# Designing a minibinder against MobD

The target was protein MobD from *Acidithiobacillus ferrooxidans*: MAKSIYLIGGSKGGVGKSLVTMATVDYLQERGESVLLIESDTSNPDVWKAYKESTETELINLDEADGWIQLVNLCDSKPDSVVVINAAARNNKGVSAYGETLNSTLAELKRKLVTLWVINRQRDSLELLKEYMDAIPNADVHVVRNGHFGEEKKFELYNGSKLRTAVEERGGQSVTFPDMADRVSDDIYSKRMSISVALKELPIGNRAELTRWRNEAKKVLEGVIHE

The starting design was a 75-residue minibinder: MSLYEIFKEEYKEYLKENGEEPASDEKIYKNYKLFKEDYVEENGEDEDEDEDIDEDGLTPLQRLKKMNKKFFDIL

Computed backbone of the complex, before any changes:
Amino acid sequence: MAKSIYLIGGSKGGVGKSLVTMATVDYLQERGESVLLIESDTSNPDVWKAYKESTETELINLDEADGWIQLVNLCDSKPDSVVVINAAARNNKGVSAYGETLNSTLAELKRKLVTLWVINRQRDSLELLKEYMDAIPNADVHVVRNGHFGEEKKFELYNGSKLRTAVEERGGQSVTFPDMADRVSDDIYSKRMSISVALKELPIGNRAELTRWRNEAKKVLEGVIHE
Amino acid sequence: MSLYEIFKEEYKEYLKENGEEPASDEKIYKNYKLFKEDYVEENGEDEDEDEDIDEDGLTPLQRLKKMNKKFFDIL
């Protein structure tokens, strides 16, 4: 059986997709999985910059039909690698127009598509999720509340929504991701570090906070990542 | 009509058209407050003016109705 495809999605900037992507890669690599990392944010490829020297990584423009074709062919060529996609928020037009290329081939690829959709407390992250779910009906979808925007109960719009019901009726979970102190996340981004490099090279206080965050993130990911 | 009155009337019509249970005025207002927080953050404090057409050929009211519809689909 081929390994799963994980797509990390969310609304436009500020929802914390990159950290969830990094946590996902870190989790899989710690468990000994071979990871193929796909960066679709060609304007601000932060995750690609942090990982390109240490992890097999590709930049793919999912705003265009050719990008989706390339994605499917790449997945087919690497059945033993877990694929992790850092999706750009602006890619929702591409998902609506061309996402069927991936959606319709999952059965032939013998791969599951598992989506981790990162939300803040605002409606746009949910509206884009609705569009995604309509375009990619074969994806298993989990919602990831970014704890940076508050504790779980503060996500009132999502928590009480039909969209949450649809996610859970489709077999998905609604989880909450830990917040990382700004001092640490700022260092990771500005120095273009993977999590493993940061755990080794950051100051001792930064490493302690990163470890706390990483342990909490691992607990969340254990529930939604099944390789 | 005010932003709230437009939201309320459209939400009631949406629920009826989709065969959903009517919402109380209190629930409608709570959902409107959630909508307005995002609307103000994206569009500023002004209530939409009907006089200006955007680049997509939509009046402010047409744009608002489109936004309301998307919002209702997730509620």
């Amino acid at each position: 059986m081929a390994k799963s495809i994980y797509l990390i999605g969310g609304s436009k900037g500020g929802v914390g997709k990159s950290l969830v992507t990094m946590a996902t890669v870190d989790y899989l690599q710690e468990r000994g999985e071979s990871v193929l990392l796909i960066e679709s944010d060609t304007s601000n490829p932060d995750v690609w910059k942090a990982y390109k020297e240490s992890t097999e990584t590709e930049l793919i423009n999912l705003d265009e039909a050719d990008g989706w074709i390339q994605l499917v062919n790449l997945c087919d060529s690497k059945p033993d690698s877990v694929v992790v996609i850092n999706a750009a928020a602006r890619n929702n037009k591409g998902v609506s127009a061309y996402g069927e290329t991936l959606n319709s081939t999952l059965a032939e690829l013998k791969r599951k598509l598992v989506t981790l959709w990162v939300i803040n407390r605002q409606r746009d992250s949910l509206e884009l999720l609705k569009e995604y779910m309509d375009a990619i009906p074969n994806a298993d979808v989990h919602v990831v509340r970014n704890g940076h925007f508050g504790e779980e109960k503060k996500f009132e719009l999502y928590n009480g929504s039909k969209l949450r019901t649809a996610v859970e009726e489709r077999g998905g979970q609604s989880v909450t991701f830990p917040d990382m102190a700004d001092r640490v996340s700022d260092d990771i981004y500005s120095k273009r570090m993977s999590i493993s490099v940061a755990l080794k090279e950051l100051p001792i206080g930064n490493r302690a906070e990163l470890t706390r965050w990483r342990n909490e993130a691992k607990k969340v990911l254990e529930g939604v990542i099944h390789e | 009509m005010s932003l709230y009155e437009i939201f309320k009337e459209e939400y009631k019509e949406y629920l009826k058209e989709n065969g959903e249970e009517p919402a109380s005025d209190e629930k409608i207002y709570k959902n409107y407050k959630l909508f307005k927080e995002d609307y103000v953050e994206e569009n500023g404090e002004d209530e939409d003016e009907d006089e200006d057409i955007d680049e997509d050929g939509l009046t402010p009211l047409q744009r608002l109705k489109k936004m309301n519809k998307k919002f209702f689909d997730i509620l």

The site considered here comprised two mostly helical stretches of MobD. One held Arg121, Gln122, Arg123, Leu126, Glu127, Lys130 and Glu131; the other held Glu156, Leu157, Gly160, Ser161, Lys162 and Leu163.

All structures and binding effects described here were computed, not measured. Each design was compared with its parent, the best design up to that point. The first parent was the starting sequence, which had no reliable placement on MobD.

## 1. E21D and D38R

The model said that E21D with D38R weakened the interface. The first change shortened an acidic loop residue, and the second reversed a charge in the binder's helix 2. Neither parent nor variant docked reliably, so contacts could not explain the loss.

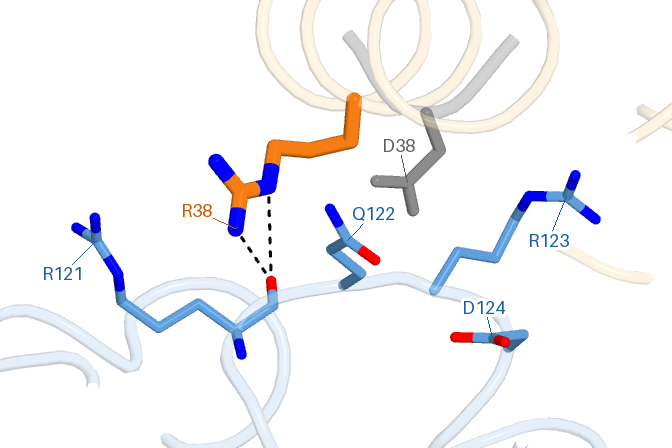
D38R near MobD Arg121, Gln122, Arg123 and Asp124, with the old side chain gray, the new one orange and target residues blue. Dashes in these pictures mark polar contacts in a single prediction; the description keeps to bonds found in a majority of the models.

## 2. D38Q, E41N and I74M

According to the structural model, D38Q, E41N and I74M decreased binding. Two acids in helix 2 became neutral amides, and a branched side chain in helix 3 became a flexible methionine. The binder's position remained uncertain, as did the cause.

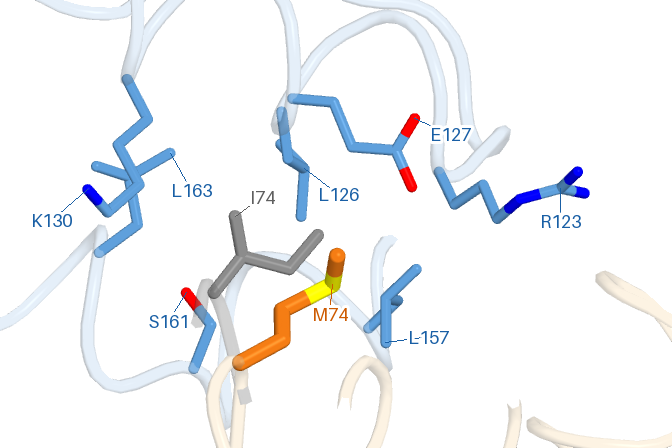
I74M with nearby MobD residues, including Leu126, Glu127, Lys130 and Leu163.

## 3. L34Y, D38S, K66I and K69R

I judged L34Y, D38S, K66I and K69R roughly neutral for predicted binding. Helix 2 gained an aromatic ring and lost an acid, while helix 3 traded lysines for isoleucine and arginine. No dependable interface emerged, and the parent was kept.

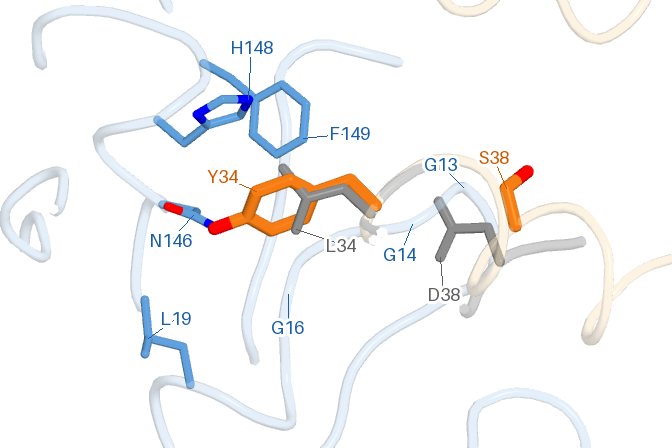
L34Y and D38S near MobD Asn146, His148 and Phe149, with the parent overlaid on the new pose.

## 4. F71H and D73R

In the model, F71H with D73R weakened the interface. Helix 3 exchanged a hydrophobic ring for a more polar one, and an acid for a base. With no trustworthy contacts to compare, the decline went unexplained.

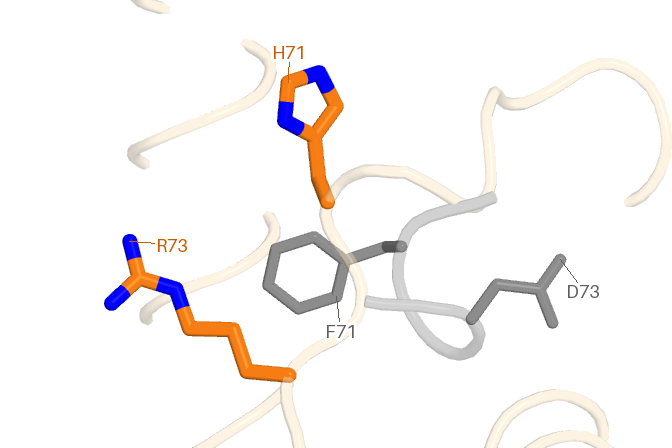
F71H and D73R, with the parent overlaid on the new pose.

## 5. K12R, A23V and L34F

The structural model indicated that K12R, A23V and L34F greatly increased binding. The binder now took a defined position, with Phe34 of helix 2 resting against MobD Leu157. Neither Arg12 in helix 1 nor Val23 in a loop made lasting contact with the target.

Phenylalanine offers a broad nonpolar face to a leucine, so it plausibly anchored the complex, although its effect was not isolated. Tyrosine here had brought no gain in design 3, perhaps because of its hydroxyl or the accompanying changes. This design became the parent.

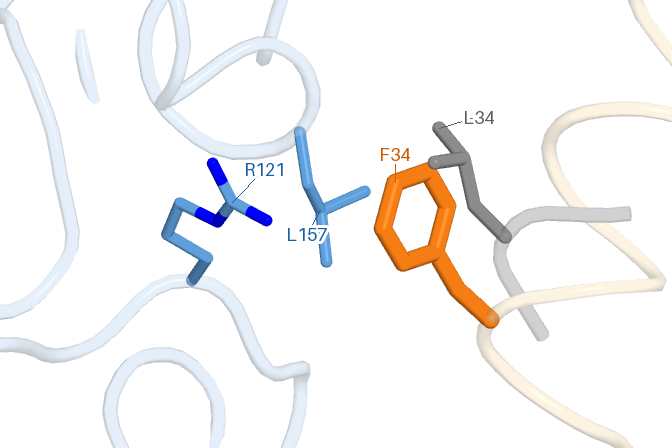
L34F beside MobD Arg121 and Leu157.

## 6. N31Y and D38S

I rated N31Y with D38S a heavy loss for predicted binding. In the parent's helix 2, Asn31 grazed MobD Leu157, while Asp38 formed a salt bridge with MobD Arg123 close to the target's acidic Asp124. The variant had no reliable placement. A bulky tyrosine may have crowded the packing around Leu157, but this comparison could not separate that from removal of the salt bridge.

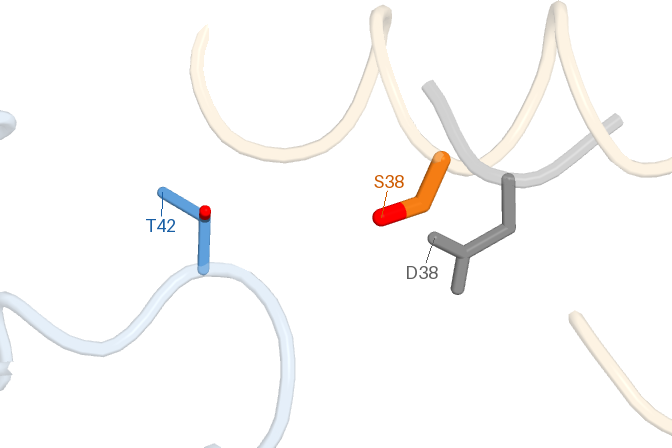
D38S near MobD Thr42, with the parent overlaid on the new pose.

## 7. E20L, K27E, F34L and D38S

The model said that E20L, K27E, F34L and D38S severely weakened the interface. They removed the acids through which binder positions 20 and 38 had paired with MobD Lys162 and Arg123, respectively, along with the ring against Leu157. Binder Lys27 had made no persistent contact. The pose became uncertain, and any of these changes could have contributed.

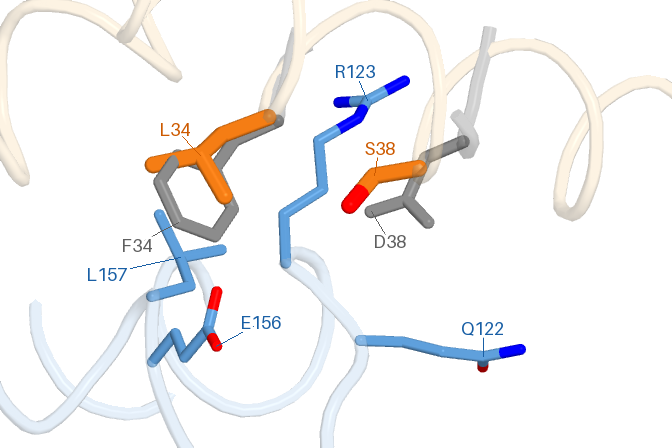
D38S and F34L near MobD Gln122, Arg123, Glu156 and Leu157, with the parent overlaid on the new pose.

## 8. E10D, F34L and K69L

According to the structural model, E10D, F34L and K69L sharply decreased binding, leaving no well-defined complex. Of the binder residues replaced, only Phe34 had consistently touched MobD. The simplest inference was that leucine, though hydrophobic, lacked the size or shape to cover the target's Leu157 as the ring had. Design 5 remained the parent.

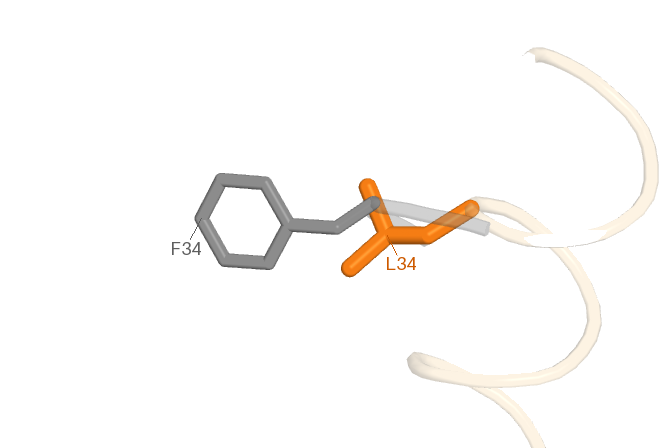
F34L, with the parent overlaid on the new pose.

## 9. E10D and D38S

I called E10D with D38S a winner for predicted binding. Binder position 10, in helix 1, had no steady partner before or after. Ser38 still lay against MobD Arg123, with a hydrogen bond replacing the salt bridge, and no longer placed a negative charge beside the target's Asp124.

Relief of that repulsion was a reasonable explanation, though E10D could have contributed. Both changes had appeared in losing designs, which showed how easily a change can be misjudged by its companions. Both were carried forward.

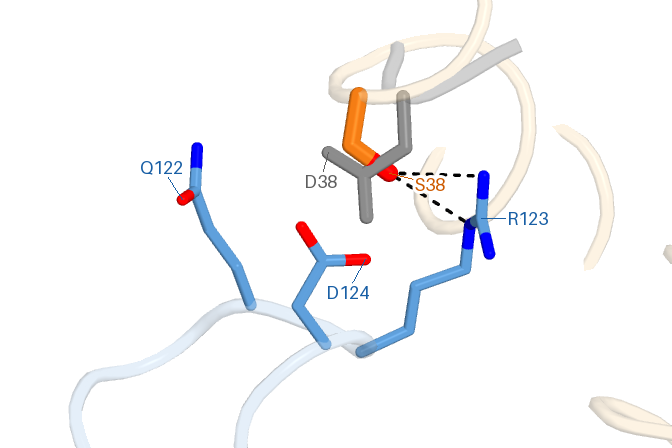
D38S beside MobD Gln122, Arg123 and Asp124.

## 10. Y39E, K70N and F71Y

In the model, Y39E, K70N and F71Y greatly weakened the interface. In the parent's helix 3, Lys70 lay against MobD Glu127 and paired with Glu131, while Phe71 nestled against the target's Arg123 and Leu157. Binder Tyr39 only brushed Arg123.

The variant no longer docked reliably. Asparagine could not supply the lysine's charge, and a tyrosine hydroxyl may have fitted poorly against Leu157, but the individual effects were unresolved.

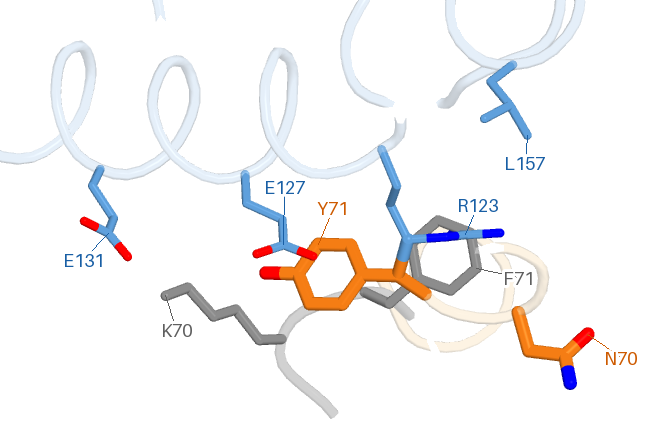
F71Y and K70N with MobD Arg123, Glu127, Glu131 and Leu157.

## 11. D50G, D56N, K65R and K66I

The structural model indicated that D50G, D56N, K65R and K66I slightly increased binding. The binder lost two loop acids, and two lysines in helix 3 became arginine and isoleucine. None of these positions engaged MobD steadily before or after, so the contacts did not explain the small gain. All four changes were carried forward.

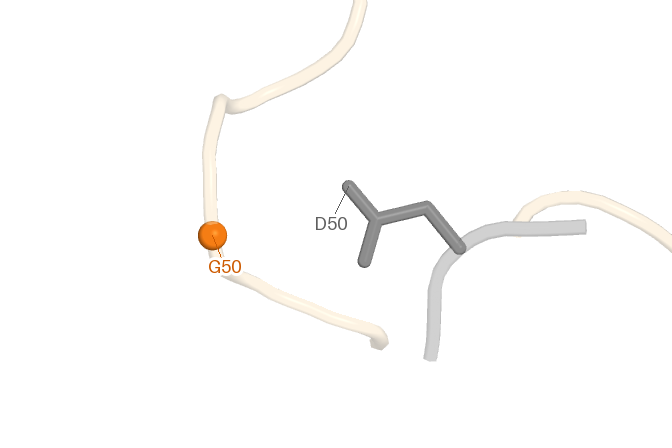
D50G, with the parent overlaid on the new pose.

## 12. F35D and S38E

I counted F35D with S38E a large loss for predicted binding. Binder Phe35 had packed against MobD Arg123 and shared a backbone hydrogen bond with it; Asp35 formed a salt bridge instead. Glu38 still touched Arg123 but lost the serine's hydrogen bond and returned a negative charge to the vicinity of MobD Asp124.

Elsewhere, binder Glu41 gained a salt bridge to MobD Lys12, and binder Met67 a backbone hydrogen bond to Arg123. Meanwhile, the binder's Lys70 lost its pairing with Glu131, and its Ile74 lost the packing against Leu163. The new charge pairs apparently could not repay these losses.

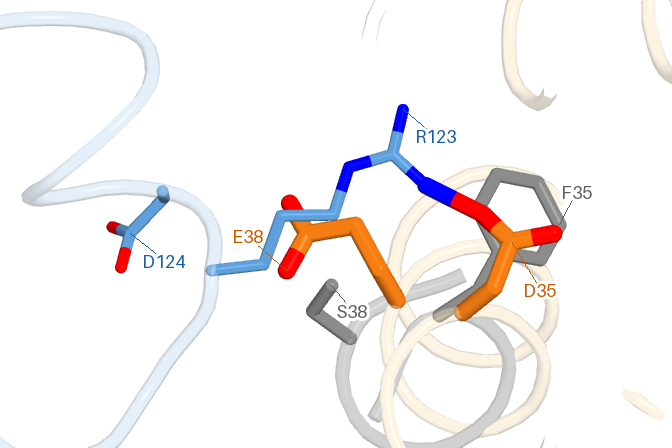
S38E and F35D beside MobD Arg123 and Asp124.

## 13. D10E, E13K and S24E

The model said that D10E, E13K and S24E severely weakened the interface, leaving the binder's placement uncertain. They lengthened an acid and reversed a charge in helix 1, and added an acid to a loop. None of the replaced residues had held a stable contact with MobD, so the interface offered no direct explanation.

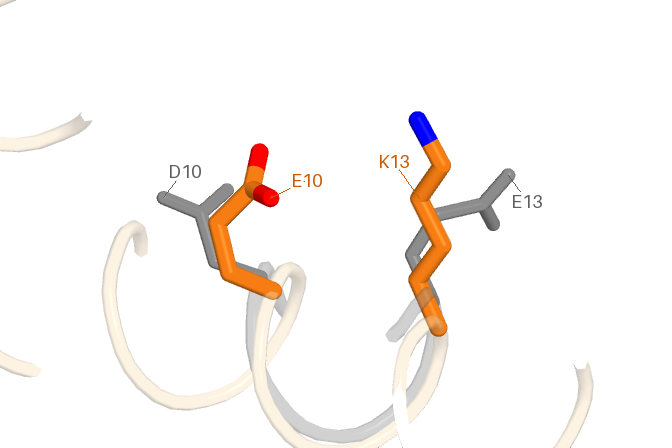
D10E and E13K, with the parent overlaid on the new pose.

## 14. E20Y, D73Y and L75W

According to the structural model, E20Y, D73Y and L75W greatly decreased binding. All three binder positions had met MobD Lys162: Glu20 through packing and a salt bridge, Asp73 glancingly, and Leu75 through a hydrogen bond between backbones. The variant had no dependable pose. Replacing acids and adding large rings probably spoiled both charge and fit around this lysine.

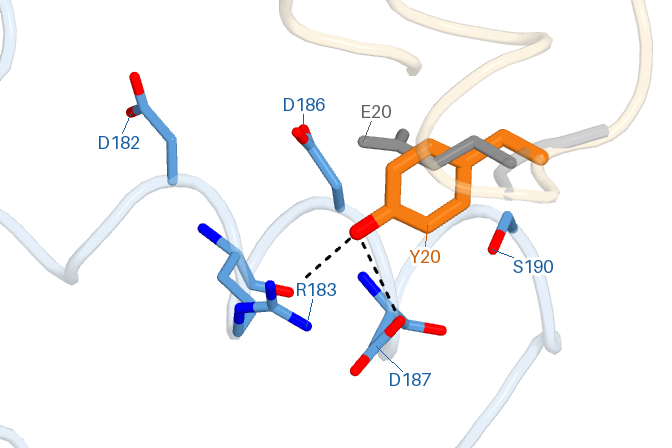
E20Y near MobD Asp182, Arg183, Asp186 and Asp187, with the parent overlaid on the new pose.

## The resulting design

The best was design 11, which carried E10D, K12R, A23V, L34F, D38S, D50G, D56N, K65R and K66I: MSLYEIFKEDYREYLKENGEEPVSDEKIYKNYKFFKESYVEENGEDEDEGEDIDENGLTPLQRLRIMNKKFFDIL

Its predicted binding was far better than that of the starting design, although confidence in the modelled interface was only moderate.

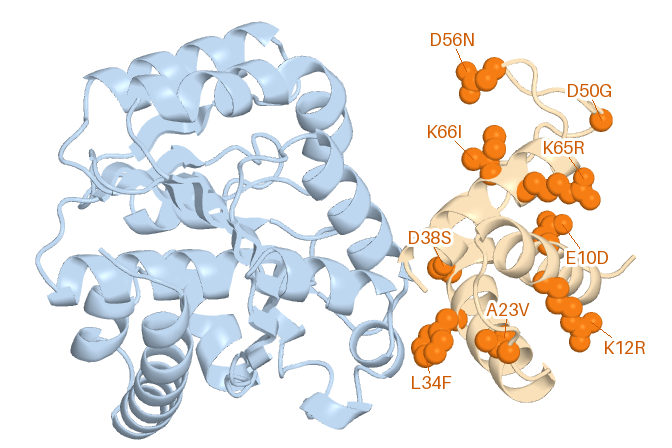
The final complex, with MobD pale blue, the binder pale orange and side chains that differ from the start as orange spheres.

## What MobD asked of a binder

The predictions favored a nonpolar center. Binder Phe34 and Phe71 met MobD Leu157, while Phe35 and Phe71 lay against Arg123. Binder Ile74 fitted among the target's Leu126, Glu127, Lys130 and Leu163. The case for phenylalanine was strongest at position 34, though no change was tested alone.

Around this center, the favored design placed complementary polar groups. Binder Glu20, Lys30, Glu42 and Lys70 formed salt bridges with MobD Lys162, Glu156, Arg123 and Glu131, respectively. A small, neutral Ser38 hydrogen-bonded to Arg123, while binder Tyr14 and the backbones of Ile74 and Leu75 bonded to Lys162.

The predictions argued against leucine at 34, acids at 35 and 38, tyrosine at 31 or 71, loss of the positive charge at 70, and bulky rings around MobD Lys162. They favored preserving the aromatic packing and choosing each charge to suit its whole neighborhood on the target.